Antibody binding to the BMC domain of PduT

This site on the BMC domain of PduT, a bacterial microcompartment shell protein from Citrobacter freundii, posed a problem of mixed chemistry. A binder had to cover hydrophobic side chains on strands and a neighbouring helix while accommodating the acidic residues and polar backbone groups among them, which are costly to bury without a partner.

Target sequence: AIGILELTSIAKGMEAGDAMLKSANVNLLVSKTICPGKFLLMLGGDVGAVQQAIATGTSLAGDMLVDSLVLPNIHASVLPAIS

Starting antibody Fv: VH: EVQLVQSGAEVKKPGSSVKVSCKASGYTYTLNIIHWVRQAPGQGLEWIGEIFDLLDLINYNQKFKDRATLTVDKSTSTAYMELSSLRSEDTAVYYCARFPYWGSPSEYSGIWGQGTLVTVSS VL: DIQMTQSPSSVSASVGDRVTITCKASQGVLNFFAWYQQKPGKSPKLLIYAAGNLQSGVPSRFSDSGSGTDFTLTISSLQPEDFATYFCQQYYSLPDTFGGGTKVEIK

Predicted starting complex, target first:
Amino acid sequence: AIGILELTSIAKGMEAGDAMLKSANVNLLVSKTICPGKFLLMLGGDVGAVQQAIATGTSLAGDMLVDSLVLPNIHASVLPAIS
Amino acid sequence: EVQLVQSGAEVKKPGSSVKVSCKASGYTYTLNIIHWVRQAPGQGLEWIGEIFDLLDLINYNQKFKDRATLTVDKSTSTAYMELSSLRSEDTAVYYCARFPYWGSPSEYSGIWGQGTLVTVSS
Amino acid sequence: DIQMTQSPSSVSASVGDRVTITCKASQGVLNFFAWYQQKPGKSPKLLIYAAGNLQSGVPSRFSDSGSGTDFTLTISSLQPEDFATYFCQQYYSLPDTFGGGTKVEIK
């Protein structure tokens, strides 16, 4: 499974990323700034762990959350953009 | 107010192709995963495939993989579904949709286009 | 493929009635499950998502229950605007699949 989190704060994004890695057995795949002034986090793992991590991240993001989702049917190893 | 706005109805001959458009508005394009679903008259819903431009990810229902092509034009925030080698049984309303993924805010969840009727007749 | 078996295929009911629709998945779908309402000539409208989450603007008379493989949609007191076809959906495993639909008709 893949979890994705988009925020309006770089600092909050880094805080959320750290908390998500500590809260569940997930791998950080992407942690980067995107335009304009947004932050993108992407995690891989089994679906339960990714759901738990995204729940933690969305809670910490609060009002800075733009969007998030969990894709249960995708494994990180099949994504060409993550090589 | 997130919206998916589709192109208009089309009448096609057997053996031809159709390309249906789906323009997203009211939010940024970053996490825009688009699904395509069709509904034949009086029938249920049938999943055609999905495209997620952020991940360069395209998945097709095996039934359609040889005839369907999903693409995205990032500059216009528009997704396209092309179905080739049309037959009468392809007559249906074609929808684009964003499914209500776990963790997604409700304003982005479960948004469907208005539908595009494609009629295949000689 | 995960098959979604929806029942009943139709129900005839009066305003104020309680209506219950069931959907069974051939495999577990966790909470990657949704209910839709569709009126003639219209696109599906999301009612409930991620099992148990009522979409904004949907009346509280709509609720669901269940998890894993067995899901139930309940309309606690049927209103005139609720006469429609209802579909379940799983989006846990590819291909995404839908139930066959339940038509709720005026008695």
């Amino acid at each position: 499974a893949i979890g994705i989190l988009e925020l309006t704060s770089i600092a909050k994004g880094m805080e959320a990323g750290d908390a998500m890695l500590k809260s569940a057995n997930v791998n950080l795949l992407v942690s980067k700034t995107i335009c304009p002034g947004k932050f993108l986090l992407m995690l891989g793992g089994d679906v339960g762990a990714v759901q738990q991590a995204i729940a933690t991240g969305t809670s910490l993001a609060g009002d800075m959350l733009v969007d998030s989702l969990v894709l249960p049917n995708i494994h990180a190893s099949v994504l060409p953009a993550i090589s | 107010e997130v919206q998916l706005v589709q192109s208009g109805a089309e009448v096609k001959k057997p053996g031809s192709s159709v390309k249906v458009s789906c323009k997203a508005s009211g939010y940024t394009y970053t996490l825009n995963i688009i699904h395509w679903v069709r509904q034949a008259p009086g029938q249920g819903l049938e999943w055609i495939g999905e495209i997620f431009d952020l991940l360069d990810l395209i998945n097709y229902n095996q039934k359609f993989k040889d005839r369907a092509t999903l693409t995205v034009d990032k500059s216009t925030s528009t997704a396209y579904m092309e179905l080739s080698s049309l037959r009468s049984e392809d007559t249906a309303v074609y929808y684009c949709a964003r499914f209500p993924y776990w963790g997604s805010p409700s304003e982005y969840s479960g948004i469907w286009g208005q539908g595009t009727l494609v009629t295949v007749s000689s | 493929d995960i098959q979604m078996t929806q029942s009943p295929s139709s129900v005839s009911a009066s305003v104020g009635d309680r209506v219950t629709i069931t959907c069974k998945a051939s495999q577990g779908v966790l909470n990657f499950f949704a209910w839709y309402q569709q009126k003639p000539g219209k696109s599906p409208k999301l009612l409930i998502y991620a099992a148990g989450n009522l979409q904004s603007g949907v009346p509280s008379r709509f609720s669901d229950s269940g998890s894993g493989t067995d899901f139930t949609l309940t309309i606690s007191s049927l209103q005139p605007e609720d006469f429609a076809t209802y579909f379940c959906q799983q989006y846990y495993s590819l291909p995404d699949t839908f139930g066959g639909g339940t038509k709720v008709e005026i008695k």

The structures, and every conclusion drawn here about binding, were computed rather than measured. H: and L: mark the binder's heavy and light chains, target residues have no prefix, and numbering is sequential along each chain.

At the start, H:L31, H:F52 and H:Y101 together covered the hydrophobic strand residues I4, L69 and L71. H:T30 hydrogen-bonded to E6, H:R98 formed a salt bridge with D67, and the light chain lay against V47, Q51, P72 and N73. Each mutant was made from the best design so far.

After H:Y108Q, in CDR-H3, the binder was predicted to bind as before. The tyrosine had rested against D67, whereas glutamine found no lasting partner, and the H:R98 salt bridge also disappeared. Neither contact seemed essential in this setting.

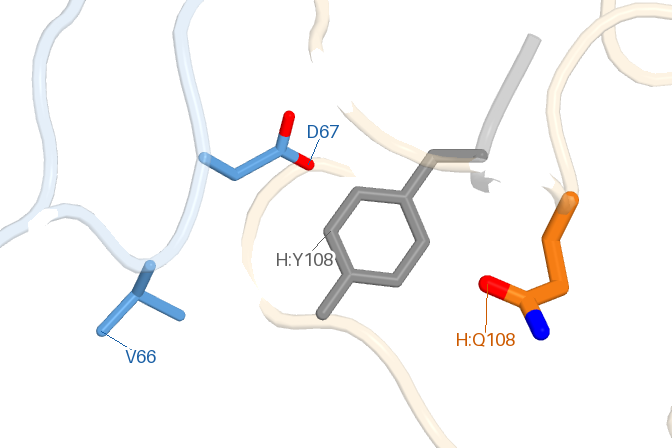
H:Y108Q near V66 and D67, with the old side chain gray, the new one orange and target residues blue. Here and below, any dashes link polar atoms that lie close in one sampled model; the text goes by what most predictions agree on, which may be fewer bonds.

With H:Y108V, engagement with the target was expected to be preserved. Valine only grazed D67, while H:Y27 gained a hydrogen bond to K38. The aromatic ring again appeared dispensable.

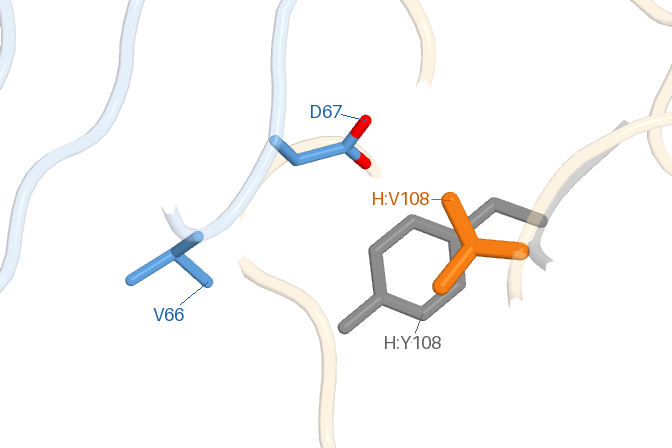
H:Y108V beside target V66 and D67.

The L:D96L mutant showed unchanged predicted binding. Aspartate and leucine both sat at the limit of contact with the loop residue N73, so removing this CDR-L3 charge supplied no substantial new interaction there.

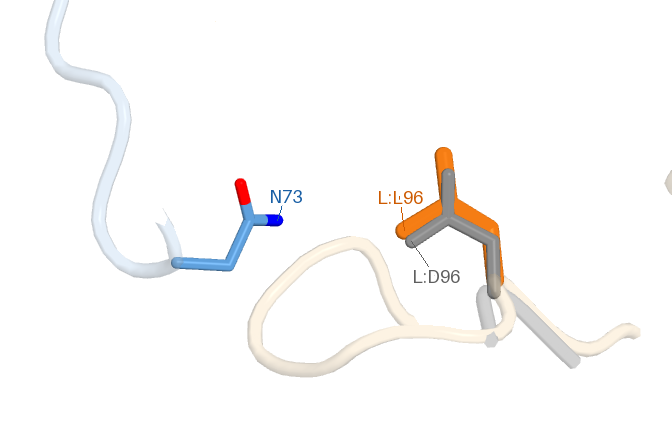
L:D96L with target N73.

After L:F32V, in CDR-L1, modelled binding stayed about the same, and the starting design remained in place. Phenylalanine had spanned V47, Q51, V70 and P72, but valine reached only P72. New heavy-chain packing, including H:Y101 on P72, may have compensated.

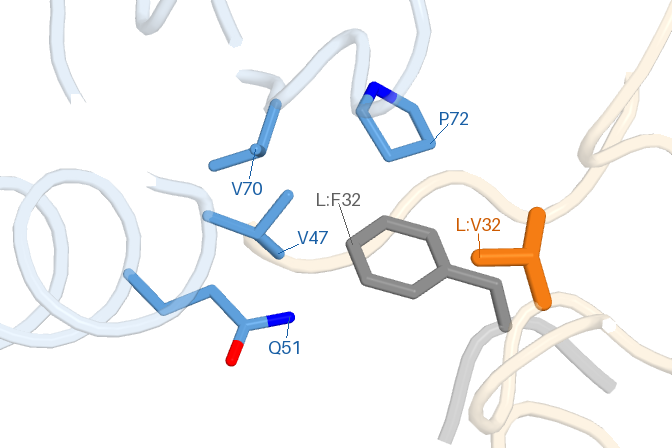
L:F32V among target V47, Q51, V70 and P72.

With H:G103Y, in CDR-H3, predicted engagement was slightly enhanced, and the mutation was carried forward. Glycine had offered only a backbone hydrogen bond to S68. Tyrosine still bonded to S68 through its backbone and added packing against the helix at I54, A55 and T58. The gain may have been small because its neighbour H:W102 gave up Q51, I54 and A55, so one ring partly replaced another.

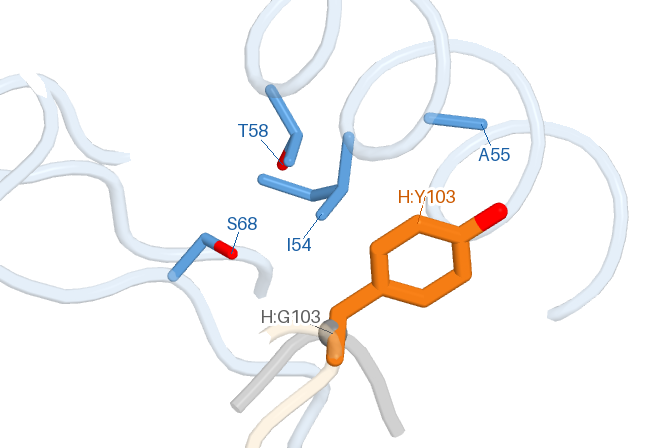
H:G103Y with target I54, A55, T58 and S68.

The double mutant H:W102N and L:D96Y showed improved predicted binding and became the best design so far. The tryptophan, by then lying against D67 and L69, gave way to an asparagine that only brushed Q51 and the strand from S68 to V70. L:Y96 made a hydrogen bond to N73 that aspartate had not, and H:Y103 exchanged T58 for Q51. Less crowding beside H:Y103 or the new bond could have helped, but the two mutations were not tested separately.

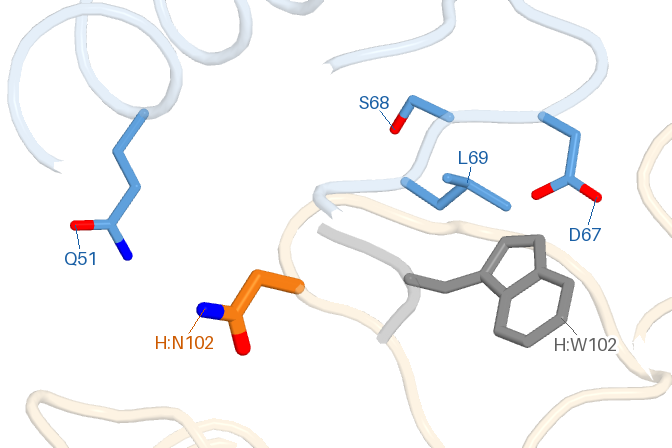
H:W102N with target Q51, D67, S68 and L69.

After H:T30E, in CDR-H1, the binder was expected to bind much as before. Threonine's hydrogen bond to E6 was replaced by packing that brought like charges together. A new bond from H:Y27 to D67 may have offset the repulsion.

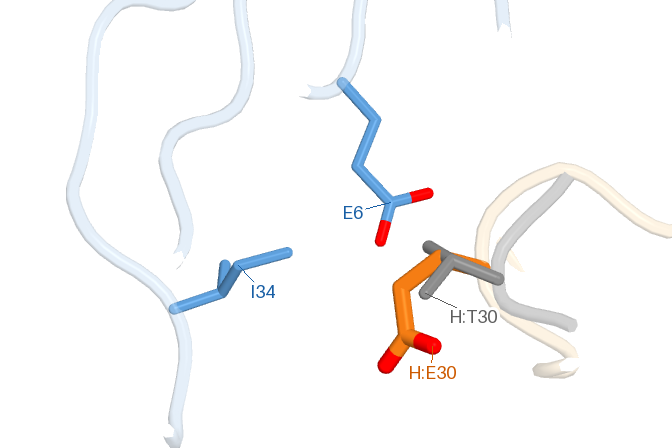
H:T30E beside target E6 and I34.

With L:L30S, computed engagement was preserved. This CDR-L1 leucine had covered V47 on the helix, whereas serine merely skimmed Q51. Either that hydrophobic contact mattered little, or gains elsewhere, including a restored H:R98 salt bridge to D67, balanced its loss.

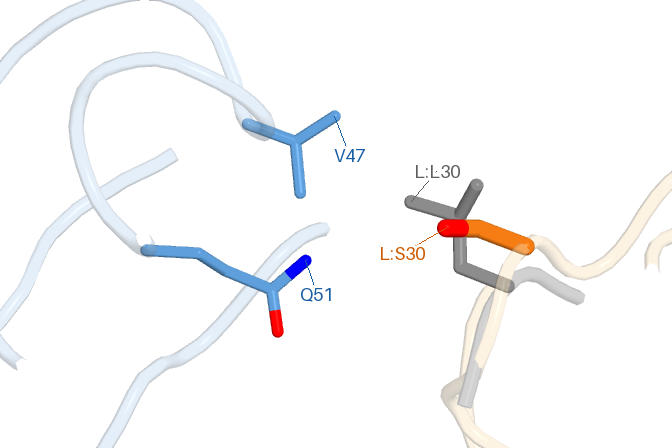
L:L30S with target V47 and Q51.

The L:Y96W mutant showed no real change in predicted binding. Tryptophan lost the tyrosine's hydrogen bond and hardly reached N73, while H:Y27 and H:R98 engaged D67. The bond to N73 therefore seemed replaceable, though tyrosine was retained.

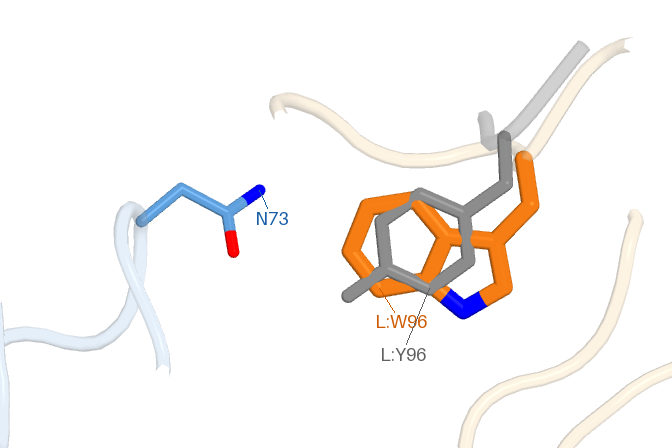
L:Y96W next to target N73.

After L:Y91E, in CDR-L3, predicted affinity held level. Tyrosine had been marginal to P72, and glutamate was equally marginal to P72 and N73. H:Y103 lost its packing on I54 and A55 as other heavy-chain contacts formed, and the contacts did not clearly explain why the exchange was neutral.

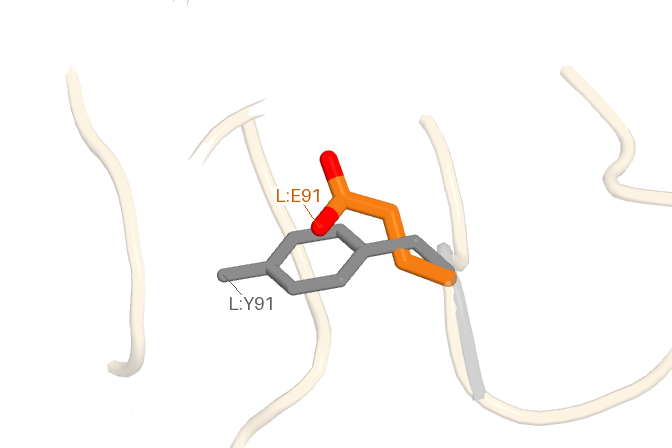
L:Y91E, with no target residue near enough to be drawn.

With H:T30E and H:E107G together, engagement was expected to be maintained. This time H:E30 bonded to E6 through its backbone and lay against E6 and I34, suggesting that this position could hold E6 without threonine's hydroxyl. Neither H:E107 nor its glycine replacement had a persistent target contact.

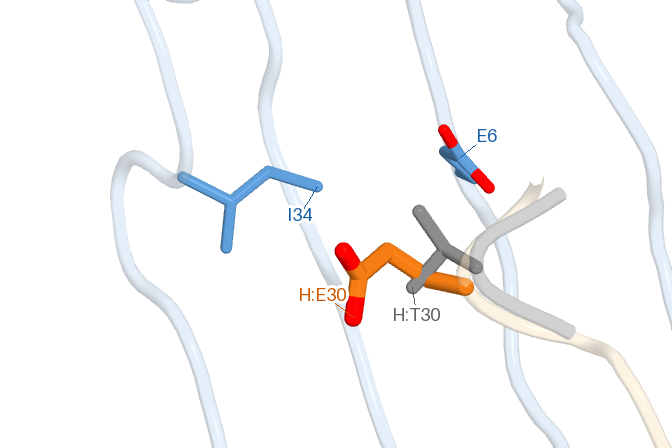
H:T30E in the double mutant, with target E6 and I34.

The L:L30R mutant showed unchanged modelled binding. Arginine lay against V47 as leucine had, presumably through the aliphatic part of its side chain. Together with the serine result, this suggested a position tolerant of both size and polarity changes.

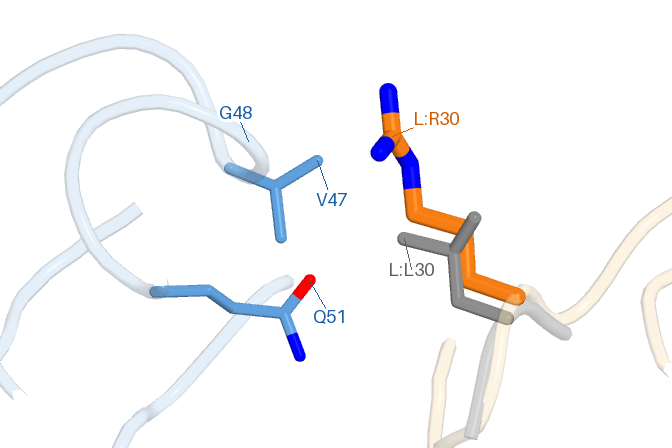
L:L30R near target V47, G48 and Q51.

After H:L54F and H:P105A, the binder was predicted to bind about as tightly as before. In CDR-H2, leucine's glancing contact with I4 became phenylalanine packing against L40. In CDR-H3, alanine kept proline's contact with L65. Loss of the H:T30 bond to E6 may have cancelled any benefit from the larger side chain.

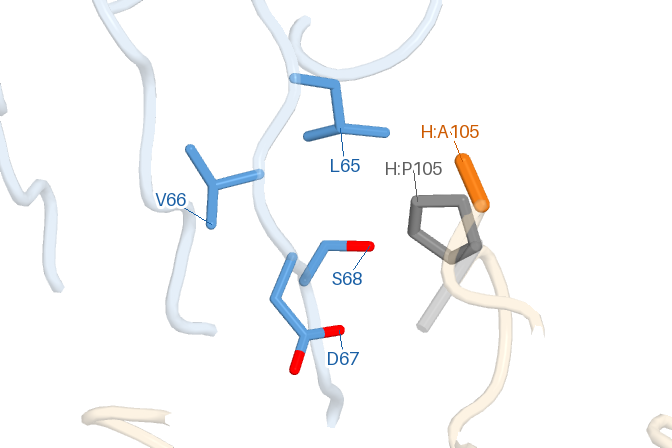
H:P105A with target L65, V66, D67 and S68.

With H:T30R, predicted engagement was preserved. Arginine replaced the hydrogen bond to E6 with a salt bridge, lay against I34 and bonded to the backbone of C35, but it also approached the positive K38. With opposite target charges so close together, a side chain of either sign probably risked some repulsion.

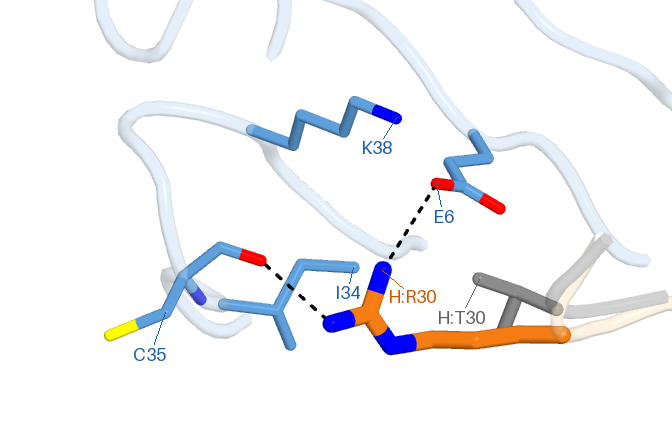
H:T30R among target E6, I34, C35 and K38.

The H:Y29G mutant showed improved computed binding and was carried forward. The tyrosine had made no sustained target contact, and glycine came only fleetingly near E6, K38 and V66. The gains appeared in its CDR-H1 neighbours: H:Y27 packed against D67 and hydrogen-bonded to it, and the H:T28 backbone bonded to K38. Removing the ring, or adding glycine's backbone freedom, plausibly let the loop settle against the strands.

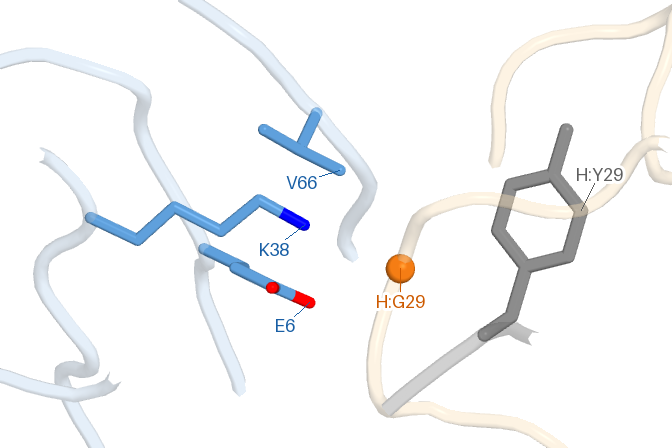
H:Y29G with target E6, K38 and V66.

After H:Y103R, the binder was predicted to bind more loosely, and tyrosine was kept. The ring had covered Q51, I54, A55 and V70 while its backbone bonded to S68. Arginine held none of these contacts, and H:N102 lost its bond to Q51. A flexible, charged side chain was probably a poor match for this largely nonpolar patch between helix and strand.

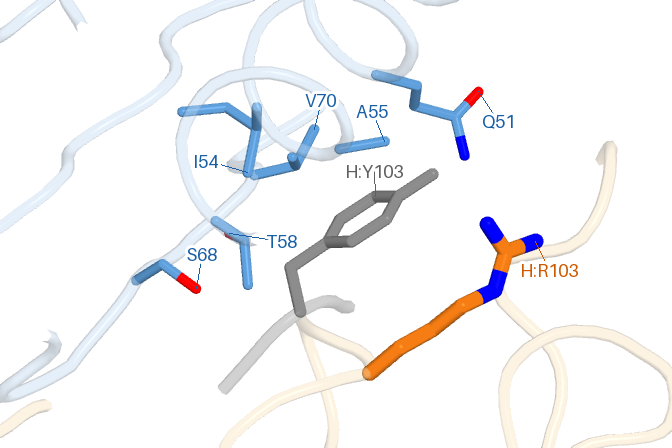
H:Y103R with target Q51, I54, A55, T58, S68 and V70.

With H:T30H, modelled engagement stayed level. Histidine reproduced threonine's backbone and side-chain hydrogen bonds to E6 and added packing on I34. It appeared to be an equivalent polar partner, and threonine stayed.

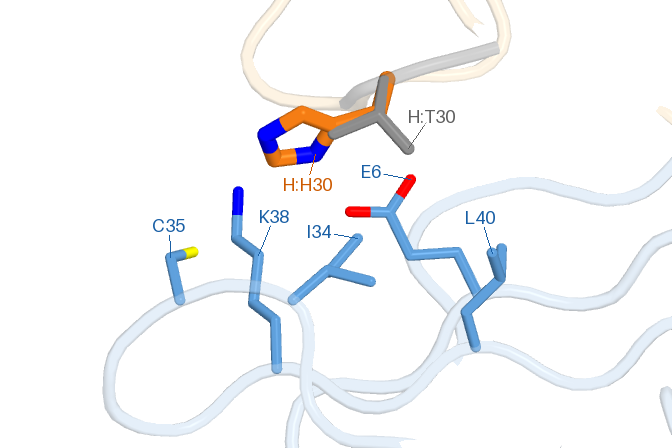
H:T30H among target E6, I34, C35, K38 and L40.

The double mutant H:R98Y and H:Y108S showed reduced predicted binding and was not kept. H:Y98 offered nothing in place of the salt bridge to D67, and H:S108 scarcely reached that residue, where tyrosine had packed. H:Y103 also lost I54 and its bond to S68. Stripping both partners from D67 may have unsettled CDR-H3. Earlier replacements of H:Y108 had been tolerated, but those were different residues in a different background, so neither mutation could be blamed alone.

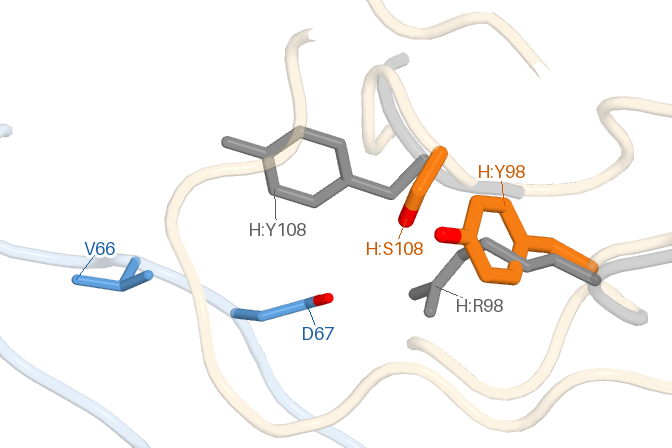
H:R98Y and H:Y108S near target V66 and D67.

The best design overall combined H:Y29G, H:W102N, H:G103Y and L:D96Y, and was predicted to bind far better than the start, with a confidently modelled interface.

Final sequence: VH: EVQLVQSGAEVKKPGSSVKVSCKASGYTGTLNIIHWVRQAPGQGLEWIGEIFDLLDLINYNQKFKDRATLTVDKSTSTAYMELSSLRSEDTAVYYCARFPYNYSPSEYSGIWGQGTLVTVSS VL: DIQMTQSPSSVSASVGDRVTITCKASQGVLNFFAWYQQKPGKSPKLLIYAAGNLQSGVPSRFSDSGSGTDFTLTISSLQPEDFATYFCQQYYSLPYTFGGGTKVEIK

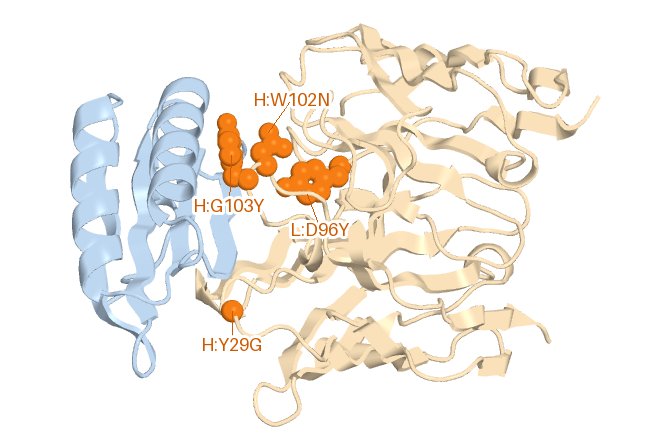
The final complex, with the target pale blue, the binder pale orange and side chains that differ from the start as orange spheres.

For this target, the predictions favored hydrophobic cover over the strands, bordered by polar partners. H:L31, H:I33, H:F52 and H:Y101 covered I4, L69 and L71, although none was mutated to test its contribution. The clearest side-chain preference was for tyrosine over glycine or arginine at H:103, facing I54 and A55. Beside it, the smaller H:N102 bonded to Q51, and the CDR-H3 backbone paired with S68 and V70. That asparagine was favored in combination with L:Y96, which faced N73. Glycine was favored over tyrosine at H:29, apparently because it helped CDR-H1 reach D67 and K38.

The predictions argued against arginine at H:103 and against removing H:R98 and H:Y108 together from D67. They were largely indifferent to the replacements tried at H:30, L:30, L:32 and L:91, where even a new salt bridge to E6 brought no expected gain. The favored binder kept an aromatic ring on the helix, backbone hydrogen bonds along the strand, a glycine in CDR-H1, and cationic and hydrogen-bonding partners around D67.